# Redesigning a minibinder against a bacterial acetyltransferase

The target is an acetyltransferase from Pseudomonadota, possibly a single domain of a longer protein. Enzymes of this class transfer an acetyl group, typically from acetyl-CoA, to another molecule.

Target sequence: MFSEEILIYPTDVHAIYNNETKELLNEAKPIIIGNHVWCGRRVSVLKGSNIADNSVIGMGSMVIGKFNSPNVIIAGSPAKIIKSNINWDRRNPFYWKYMKNVNSNIS

The site combined two strand segments, Glu5 to Tyr9 and Ile31 to Ile33, with neighboring loops. Ile6, Ile8, Ile31 and Ile33 made much of it greasy, Pro10 and Pro30 lay close by, and Asn35 and Arg90 added polar character.

The binder was a 92-residue minibinder.

Starting design: QRLPPPFDDFDFDDARIIIEASPDGRATIVTYEARDGRALVVVSLHDDPSDAGRVRFDGDLPRPVGSSADRPPVAEPRAAGESYQEVYERLQ

The two are predicted to dock like this:
Amino acid sequence: MFSEEILIYPTDVHAIYNNETKELLNEAKPIIIGNHVWCGRRVSVLKGSNIADNSVIGMGSMVIGKFNSPNVIIAGSPAKIIKSNINWDRRNPFYWKYMKNVNSNIS
Amino acid sequence: QRLPPPFDDFDFDDARIIIEASPDGRATIVTYEARDGRALVVVSLHDDPSDAGRVRFDGDLPRPVGSSADRPPVAEPRAAGESYQEVYERLQ
Repeated sequence: MFSEEILIYPTDVHAIYNNETKELLNEAKPIIIGNHVWCGRRVSVLKGSNIADNSVIGMGSMVIGKFNSPNVIIAGSPAKIIKSNINWDRRNPFYWKYMKNVNSNIS
Repeated sequence: QRLPPPFDDFDFDDARIIIEASPDGRATIVTYEARDGRALVVVSLHDDPSDAGRVRFDGDLPRPVGSSADRPPVAEPRAAGESYQEVYERLQ
């Protein structure tokens, strides 16, 4: 689930190279986003980043690097893991809580 | 906007997403890989190579960033064993 104003950058656009060797330093690198990832508003994801399944990216975060652990909240610029062993649901918290209570009473 | 069968039920929220710049620098390629083995390749063309590899997500389909943002993305099923390059070449 992706919110608004999300930018995905598998390239830095312009070349960065070593001044002595002329070696290119910033080749484009694929970005991989797992299943069931919630990307908050105004998140930026940079080249070579991974986000594993069931994770949440907090609003306004800049994702740099590989987050291979599923079920985490990452946030900040640069983003860091701020919570583990989580999941999320598209339903609002009130409806989710109501449905959970209904299911508990049925069982 | 709407995908034909059998992809009319494709769940973009339950797919792995791979975002790449094309080798020629002219396109951003977004591949959705569903758990059921189906894959959808979405190609966004850029007029300027300096815009390549940048996409904005506004709902389920990516849109190019920059002056070519009025060009709609093209979504194409990927067959088993087919590369995104083979899909991209069919759209040239």

In its modelled complex, binder strand 1 (around Ile17 to Glu20) and strand 4 (around Val55 to Phe57) paired with the target's strands through backbone hydrogen bonds. The structures are computer models, and every verdict on binding comes from a predicted interface score, not an experiment. Each variant was compared with the current lead, the best design up to that point.

## 1. Swaps at 14, 50, 52 and 59

This variant put leucine in place of Asp14, asparagine in place of Ser50, valine in place of Ala52 and alanine in place of Gly59. All four are loop positions, and each old residue made only slight contact: Asp14 with the target's Asn35, Ser50 with Val13, Ala52 with Thr11 and Gly59 with Phe2.

By the score, the variant was about level with the starting design, which remained the current lead. Leu14 gained a backbone hydrogen bond to the target's Asn35, and Asn50 sat more firmly against Val13. Val52 still only grazed Thr11, and Ala59 had no lasting contact. Binder Asp13, though unchanged, lost its salt bridge with the target's Arg90, which may have offset the gains.

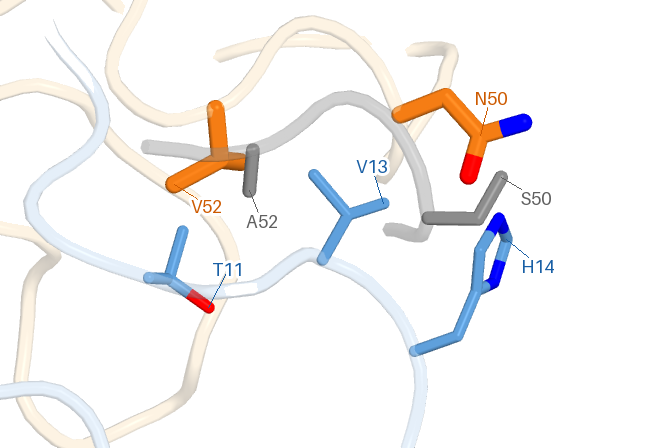
Asparagine in place of Ser50 and valine in place of Ala52, with old side chains in gray, new ones in orange and the target's Thr11, Val13 and His14 in blue. These views use one predicted model apiece and draw its polar contacts as dashes; the text follows the consensus of the predictions, so the two can differ.

## 2. Swaps at 8, 52, 54 and 86

Here alanine came in place of Asp8, valine in place of Ala52, alanine in place of Arg54 and aspartate in place of Glu86. Arg54 lay against the target's Tyr9 and Val13, and Ala52 lightly touched Thr11. Asp8 and Glu86 had no steady contact.

The variant was superior by the score and became the current lead. Val52 now rested on the target's Tyr9 and Val13, while Ala54 kept Tyr9. Elsewhere, binder Arg56 settled against Leu7, and the Asp58 side chain hydrogen-bonded to the backbone of Glu5. Small nonpolar side chains probably suited the surface near Tyr9 and Val13 better than a charged arginine, though the swaps were not tested apart.

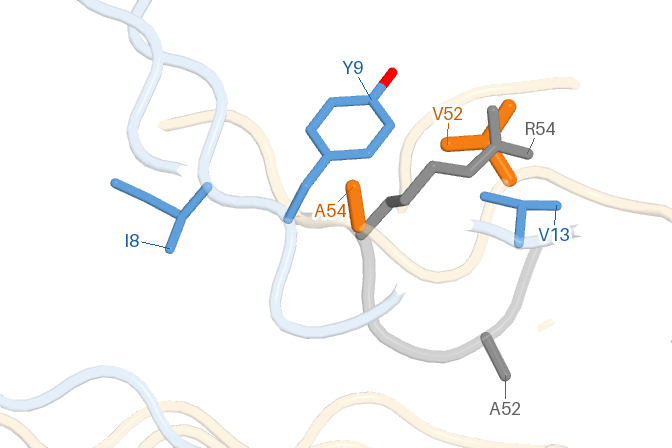
Alanine in place of Arg54 and valine in place of Ala52, near the target's Ile8, Tyr9 and Val13.

## 3. Swaps at 13, 20, 33 and 56

The next variant carried serine in place of Asp13, phenylalanine in place of Glu20, serine in place of Glu33 and glutamate in place of Arg56. Asp13 was busy: it packed against the target's Met1, hydrogen-bonded to that residue's backbone, paired backbone to backbone with His36 and formed a salt bridge with Arg90. Glu20 lay on Pro30, Glu33 brushed Asn35, and Arg56 covered Leu7.

It was expected to hurt binding badly, so the current lead was unchanged. Ser13 kept Met1 and the His36 pairing but lost the salt bridge. Phe20 still covered Pro30, Ser33 still brushed Asn35, and Glu56 touched nothing steadily. A likely contributor is that serine has no charge to offer the target's Arg90.

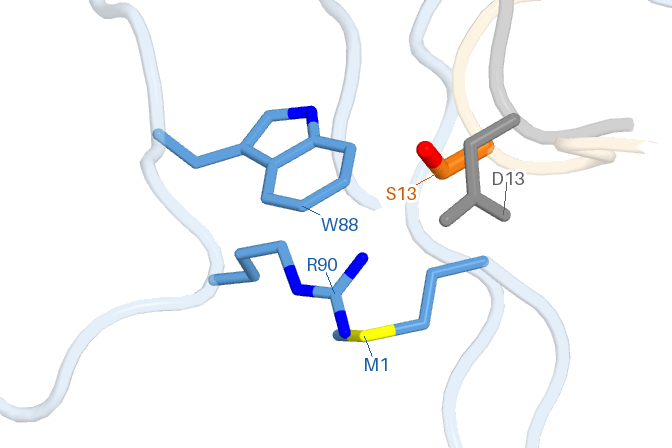
Serine in place of Asp13, near the target's Met1, Trp88 and Arg90.

## 4. Swaps at 13, 18, 35 and 57

This time glutamine stood in place of Asp13, leucine in place of Ile18, glutamate in place of Arg35 and tryptophan in place of Phe57. Asp13 had the contacts just described. Ile18 touched the target's Ile31 lightly, and Arg35 lay against Asn35. Phe57 packed on Phe2, Ile6 and Ile8, with backbone pairing to Glu5 and Ile6.

The variant was inferior by the score, and the current lead held. Gln13 kept only Met1. Leu18 reached the target's Ile32, and Glu35 hydrogen-bonded to Asn35. Trp57 still met Phe2 and Ile8 but lost Ile6 and the backbone pairing. Tryptophan is larger than phenylalanine and may have fit less well there.

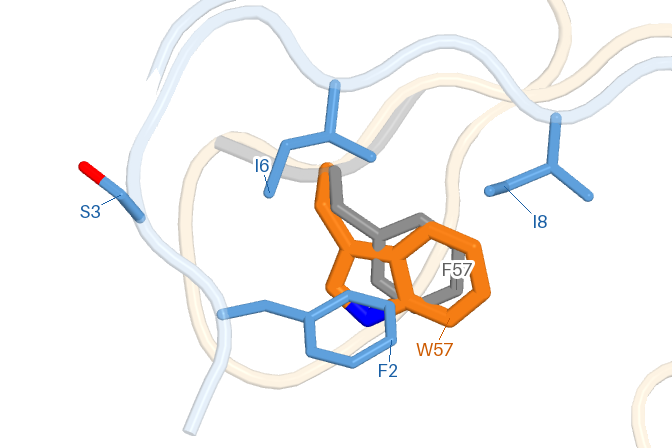
Tryptophan in place of Phe57, near the target's Phe2, Ser3, Ile6 and Ile8.

## 5. Swaps at 17, 33, 52 and 58

Four swaps came together: leucine in place of Ile17, arginine in place of Glu33, tyrosine in place of Val52 and tyrosine in place of Asp58. Ile17 packed on the target's Phe2 and paired with the backbone of Ile33. Glu33 brushed Asn35, Val52 covered Tyr9 and Val13, and the Asp58 side chain held the backbone of Glu5.

Predicted binding was worse, and the current lead stayed in place. Leu17 kept both of its predecessor's contacts, and Arg33 still only brushed Asn35. Tyr52 kept Val13 but not Tyr9, while Tyr58 lost the bond to Glu5. Tyrosine's greater size and polarity may have suited position 52 less than valine.

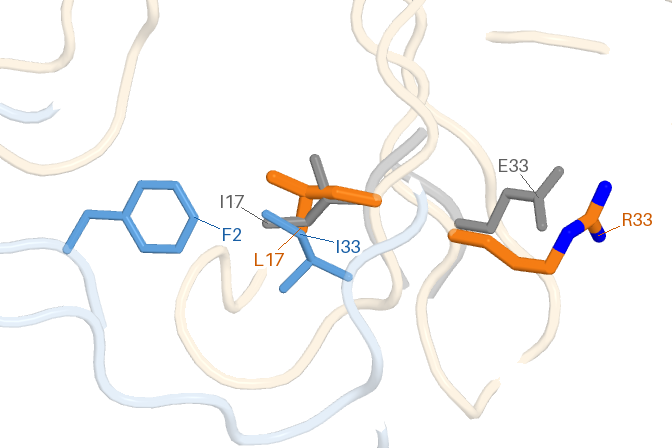
Leucine in place of Ile17 and arginine in place of Glu33, near the target's Phe2 and Ile33.

## 6. Swaps at 15, 18, 20 and 35

This variant had leucine in place of Ala15, valine in place of Ile18, phenylalanine in place of Glu20 and glutamate in place of Arg35. The backbone of Ala15 hydrogen-bonded to the target's Asn35, and Arg35 packed on the same residue. Ile18 grazed Ile31, and Glu20 lay on Pro30.

The set was expected to hurt, leaving the current lead as it was. Leu15 lost the backbone bond and only skimmed the target's Ile33 to His36. Val18 reached Ile32, Phe20 kept Pro30, and Glu35 merely grazed Asn35. Binder Asp13 and Asp14 gained hydrogen bonds to His36, evidently without enough compensation. Leucine's extra bulk at 15 may have disturbed the contact with Asn35.

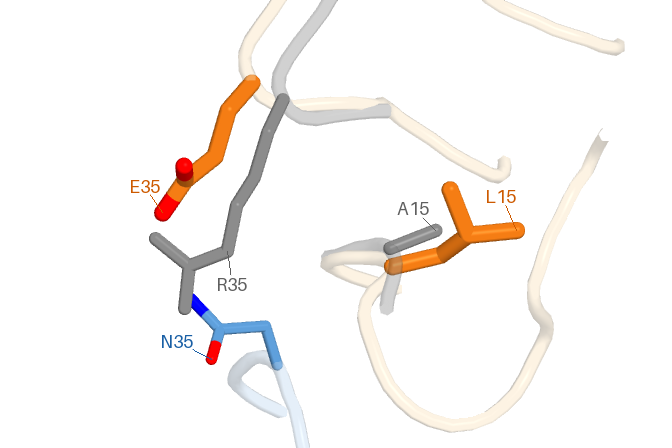
Leucine in place of Ala15 and glutamate in place of Arg35, near the target's Asn35.

## 7. Swaps at 15, 33, 35 and 57

Next came serine in place of Ala15, glycine in place of Glu33, tyrosine in place of Arg35 and methionine in place of Phe57. Three of the old residues met the target's Asn35: Ala15 through its backbone, Arg35 by packing and Glu33 only lightly. Phe57 covered Phe2, Ile6 and Ile8 and paired with the backbones of Glu5 and Ile6.

By the score this was inferior to the current lead, which carried on. Ser15 lost the backbone bond, Gly33 changed little, and Tyr35 both packed on and hydrogen-bonded to the target's Asn35. Met57 kept its three nonpolar neighbors but lost the pairing with Glu5. Methionine lacks phenylalanine's aromatic ring, which may have mattered.

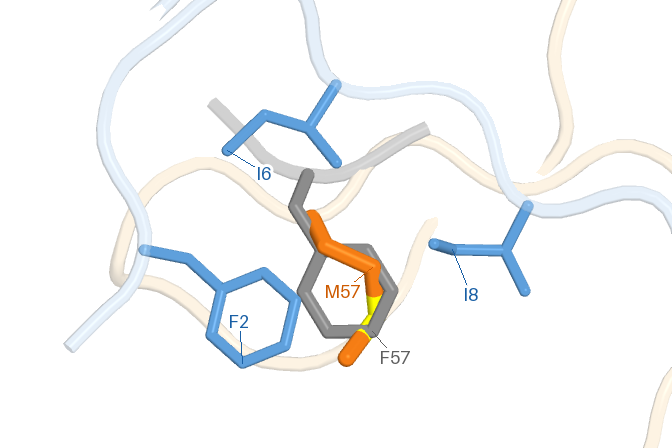
Methionine in place of Phe57, near the target's Phe2, Ile6 and Ile8.

## 8. Swaps at 8, 19, 44 and 54

Aspartate returned in place of Ala8 and arginine in place of Ala54, joined by valine in place of Ile19 and proline in place of Ser44. Ile19 was central to strand 1, packing on the target's Ile8, Pro10, Ile31 and Ile33 and pairing with the backbone of Ile31. Ala54 sat on Tyr9. Positions 8 and 44 had no steady contact.

Predicted binding fell, so the current lead survived. Val19 kept the backbone pairing, Ile8 and Pro10, but no longer packed on Ile31 or Ile33. Arg54 covered the target's Tyr9 and Val13, while neighboring Val52 lost both. A charged side chain at 54 may again have been a poor match for this surface.

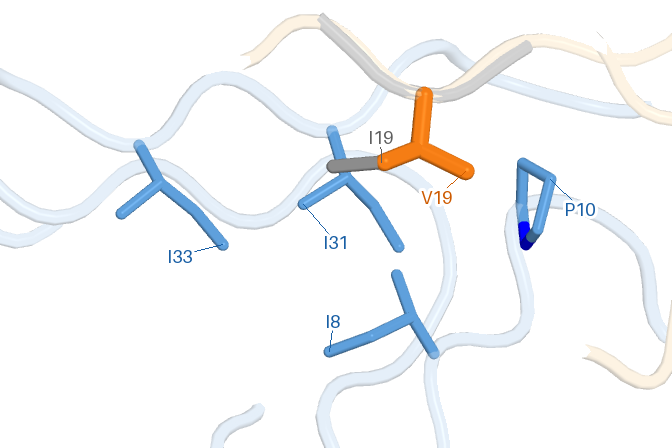
Valine in place of Ile19, near the target's Ile8, Pro10, Ile31 and Ile33.

## 9. Swaps at 18 and 77

Only two positions changed: threonine in place of Ile18 and alanine in place of Pro77. Ile18 lightly touched the target's Ile31, and Pro77 had no steady contact.

The pair was inferior by the score and was not carried forward. Thr18 made slight contact with the target's Pro30, Ile31 and Ile32, Ala77 touched nothing steadily, and binder Val52 lost its packing on Tyr9. These modest changes do not clearly explain the result.

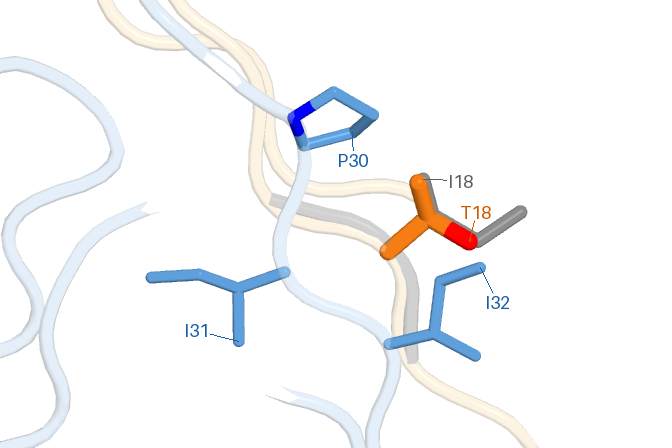
Threonine in place of Ile18, near the target's Pro30, Ile31 and Ile32.

## 10. Swaps at 15, 20, 21 and 35

This variant placed valine at Ala15, histidine at Glu20, aspartate at Ala21 and glycine at Arg35. Ala15 and Arg35 both engaged the target's Asn35, Glu20 lay on Pro30, and Ala21 lightly touched Pro10 and Ala28.

It was expected to hurt severely, and the current lead remained. The model gave no trustworthy placement, so new contacts cannot be read. One plausible problem is the negative charge that Asp21 would bring close to the target's nonpolar Pro10 and Ala28.

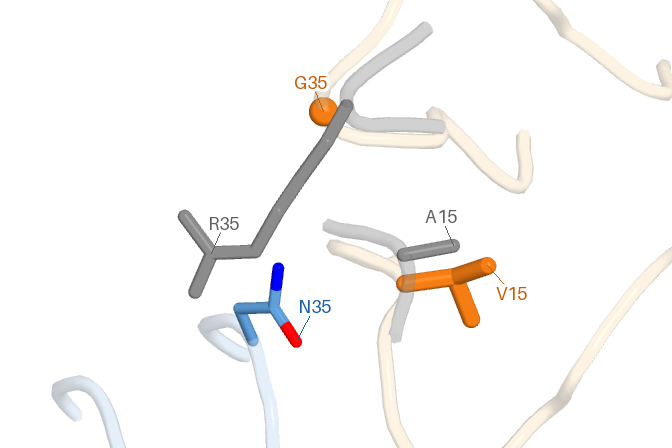
Valine in place of Ala15 and glycine in place of Arg35, near the target's Asn35.

## 11. Swaps at 21 and 58

Leucine went in place of Ala21 and alanine in place of Asp58. Ala21 made its light contacts with the target's Pro10 and Ala28, and the Asp58 side chain hydrogen-bonded to the backbone of Glu5.

The score put this variant roughly even with the current lead, which was retained. Leu21 packed on the target's Thr11 and Ala28, but Ala58 lost the bond to Glu5, and binder Phe57 gave up Ile6 and one backbone pairing. Added nonpolar contact at 21 may have balanced those losses.

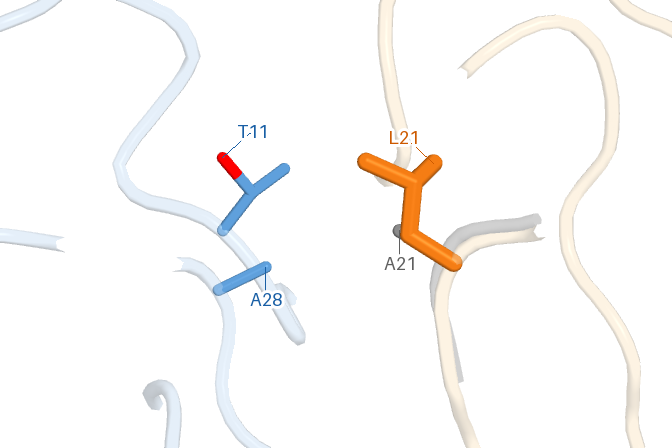
Leucine in place of Ala21, near the target's Thr11 and Ala28.

## 12. Swaps at 15, 19, 33 and 53

Lysine replaced Ala15, aspartate replaced Ile19, glutamine replaced Glu33 and tyrosine replaced Gly53. Ala15 and Glu33 met the target's Asn35, Ile19 filled its nonpolar patch, and Gly53 lightly touched Pro10, Thr11 and Val13.

Predicted binding was far worse, and the current lead was kept. Again no reliable placement emerged, so there are no contacts to compare. Asp19 would put a charge among the target's isoleucines, a likely source of trouble.

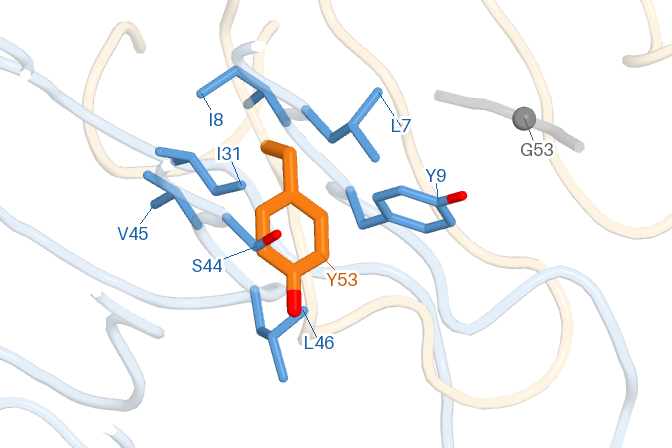
Tyrosine in place of Gly53, with the variant laid onto the earlier design's pose, near the target's Leu7, Ile8, Tyr9, Ile31, Ser44, Val45 and Leu46.

## 13. Swaps at 18, 19, 20 and 50

Here tryptophan took the place of Ile18, phenylalanine that of Ile19, leucine that of Glu20 and tyrosine that of Ser50. Ile18 grazed the target's Ile31, Ile19 packed on Ile8, Pro10, Ile31 and Ile33, Glu20 lay on Pro30, and Ser50 lightly met Val13 and His14.

The variant was far inferior by the score, so the current lead did not change. Its binding position could not be modelled with confidence. Larger aromatic side chains at 18 and 19 may have crowded strand 1.

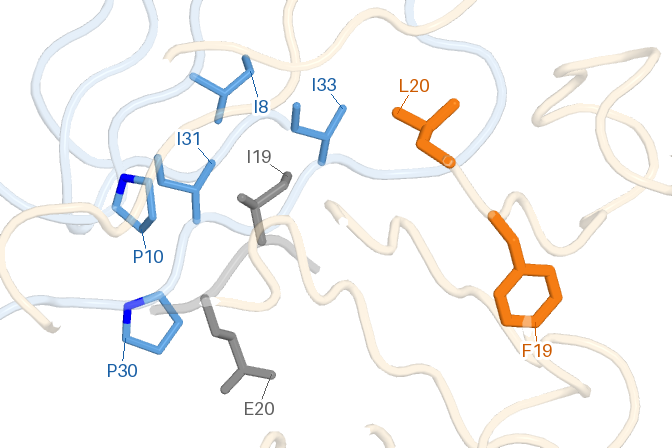
Phenylalanine in place of Ile19 and leucine in place of Glu20, with the variant laid onto the earlier design's pose, near the target's Ile8, Pro10, Pro30, Ile31 and Ile33.

## 14. Swaps at 21 and 46

Valine came in place of Ala21 and tyrosine in place of His46. Ala21 touched the target's Pro10 and Ala28 only lightly, and His46 had no steady contact.

This pair was expected to help and became the current lead. Val21 packed on the target's Pro10, Thr11 and Ala28, while Tyr46 remained without steady contact. Binder Val52 lost its firm packing on Tyr9 and Val13. Valine's larger nonpolar surface at 21 is the likelier benefit, although the tyrosine was not tested alone.

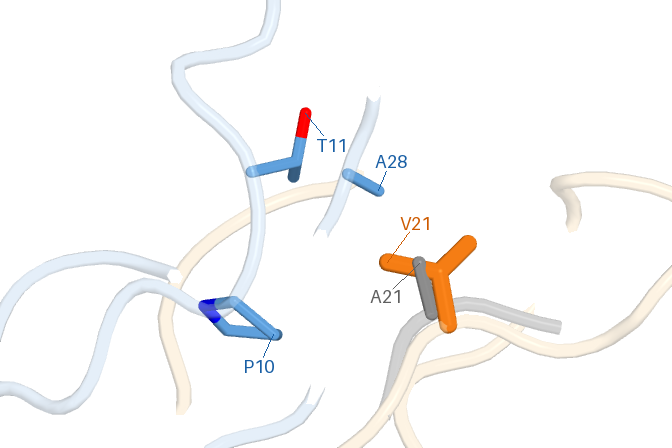
Valine in place of Ala21, near the target's Pro10, Thr11 and Ala28.

## 15. Swaps at 28 and 52

Tyrosine stood in place of Thr28 and serine in place of Val52. Thr28, on strand 2, packed on the target's Pro10. Val52 now made only slight contact with Thr11 and Val13.

The result was inferior by the score, and the current lead went forward unchanged. Tyr28 covered the target's Pro10 and Thr11, but Ser52 kept only a light touch on Val13. Binder Phe57 also lost Ile6 and its pairing with Glu5. Serine's polarity may suit position 52 less than valine's nonpolar side chain.

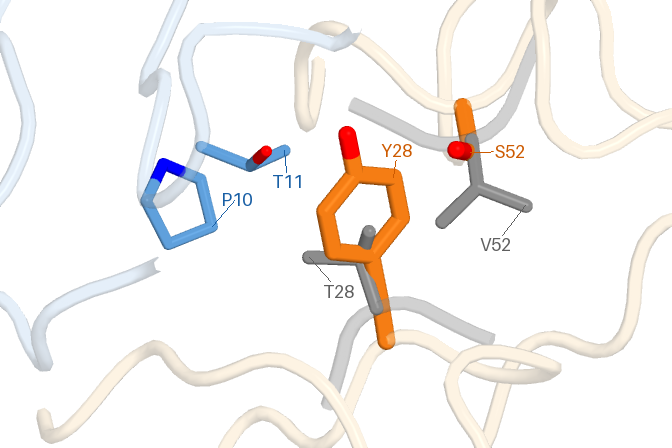
Tyrosine in place of Thr28 and serine in place of Val52, near the target's Pro10 and Thr11.

## 16. Swaps at 19, 47, 52 and 54

This variant combined valine in place of Ile19, alanine in place of Asp47, alanine in place of Val52 and arginine in place of Ala54. Ile19 packed on the target's Ile8, Pro10, Ile31 and Ile33, Val52 skimmed Thr11 and Val13, and Ala54 sat on Tyr9. Asp47 had no steady contact.

It was expected to hurt, and the current lead remained in use. Val19 kept the target's Ile8, Pro10 and the backbone pairing with Ile31. Ala52 only skimmed Thr11, Arg54 covered Tyr9 and Val13, and Ala47 stayed clear. The charge at 54 is again a possible cause, but Val19 accompanied it here as before.

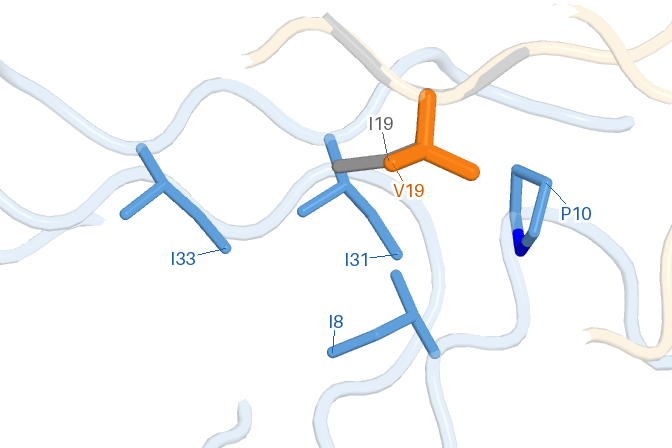
Valine in place of Ile19, near the target's Ile8, Pro10, Ile31 and Ile33.

## 17. Swaps at 18, 19, 45 and 70

Threonine in place of Ile18 and valine in place of Ile19 were joined by arginine in place of Leu45 and threonine in place of Asp70. Ile18 lightly touched the target's Ile31 and Ile32, and Ile19 had its usual four nonpolar partners. Leu45 and Asp70 had no steady contact.

This combination was superior by the score and became the current lead. Thr18 kept the same light contacts, and Val19 kept the target's Ile8, Pro10 and the pairing with Ile31. Arg45 and Thr70 touched nothing steadily. A backbone hydrogen bond to Asn35 passed from binder Arg16 to Asp14. The contacts do not explain the gain, and no single swap can claim it.

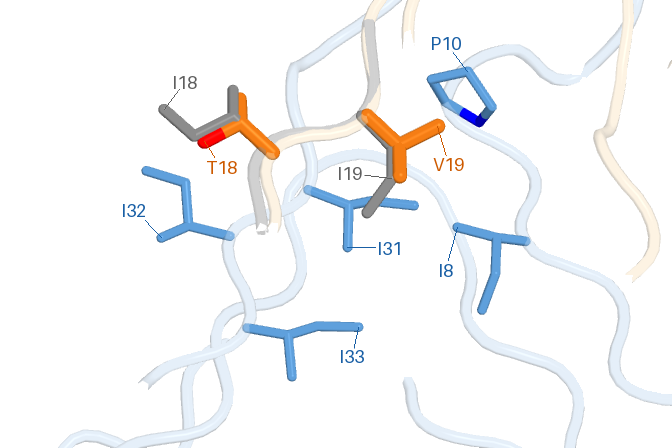
Valine in place of Ile19 and threonine in place of Ile18, near the target's Ile8, Pro10, Ile31, Ile32 and Ile33.

## 18. Swaps at 13, 16, 33 and 53

Asparagine came in place of Asp13, tyrosine in place of Arg16, serine in place of Glu33 and tyrosine in place of Gly53. Asp13 packed on the target's Met1 and held the salt bridge with Arg90. Arg16 skimmed Ile32 to Asn35, Glu33 brushed Asn35, and Gly53 lightly met Pro10, Thr11 and Val13.

Predicted binding was far worse, and the current lead kept its place. Asn13 still packed on Met1 but lost the salt bridge. Tyr16 packed on the target's Ile32, Ser33 changed little, and Tyr53 had no steady contact. Binder Val55 also lost its backbone pairing with Ile8. Asparagine is close to aspartate in size but neutral, so the missing charge probably contributed.

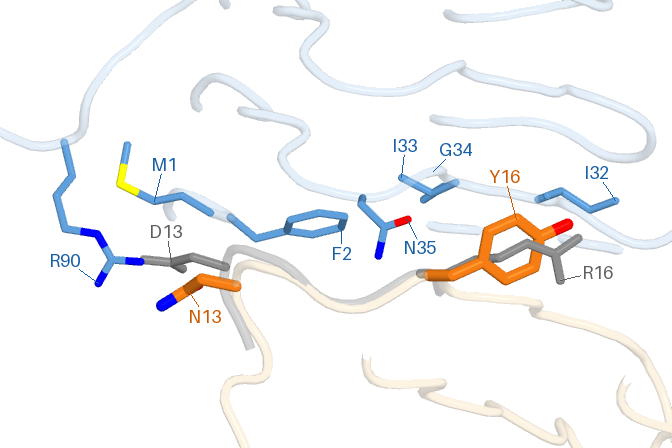
Asparagine in place of Asp13 and tyrosine in place of Arg16, near the target's Met1, Phe2, Ile32, Ile33, Gly34, Asn35 and Arg90.

## The final design and what this target wants

The best design overall was the variant with Thr18, Val19, Arg45 and Thr70, built on the earlier gains. It was far superior to the starting design by the score.

Final design: QRLPPPFADFDFDDARITVEVSPDGRATIVTYEARDGRALVVVSRYDDPSDVGAVRFDGDLPRPVGSSATRPPVAEPRAAGESYQDVYERLQ

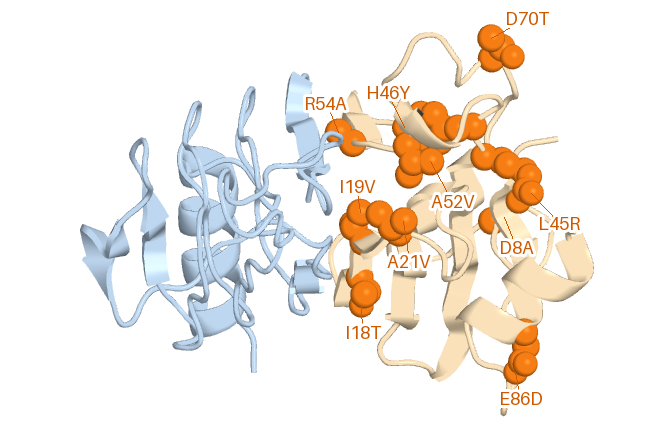
The whole final complex, with the target in pale blue, the binder in pale orange and the side chains that differ from the start as orange spheres.

The predictions favor a nonpolar center framed by backbone pairing. On strand 1, Ile17 covers the target's Phe2, while Val19 meets Ile8 and Pro10. Position 19 seems to want a branched nonpolar side chain: isoleucine and valine both appeared in leads, whereas the variants with aspartate or phenylalanine fared far worse. At 21, valine is favored, leucine was about neutral in its pairing, and aspartate came with a severe predicted loss. On strand 4, phenylalanine at 57 is the safest choice for covering Phe2, Ile6 and Ile8, since the sets with tryptophan or methionine were inferior.

At the edge, aspartate at 13 is favored opposite the target's Arg90. Serine, glutamine and asparagine all lost the salt bridge, and every set containing them scored worse. Near Asn35, alanine at 15 and arginine at 35 are best kept, as no set that changed them did better. Near Tyr9 and Val13, small nonpolar residues are favored: valine at 52 and alanine at 54, with arginine at 54 best avoided. Glycine at 53 also merits keeping, because both sets with tyrosine there fared far worse.

Most swaps were tested in groups, so these preferences are inferences, not isolated effects. Threonine at 18 and valine at 19 each appeared in inferior sets before sharing a superior one, a reminder that company matters. The broad advice is to match the greasy center with fitted nonpolar side chains, keep the negative charge facing Arg90, and avoid placing charge or excess bulk in the center.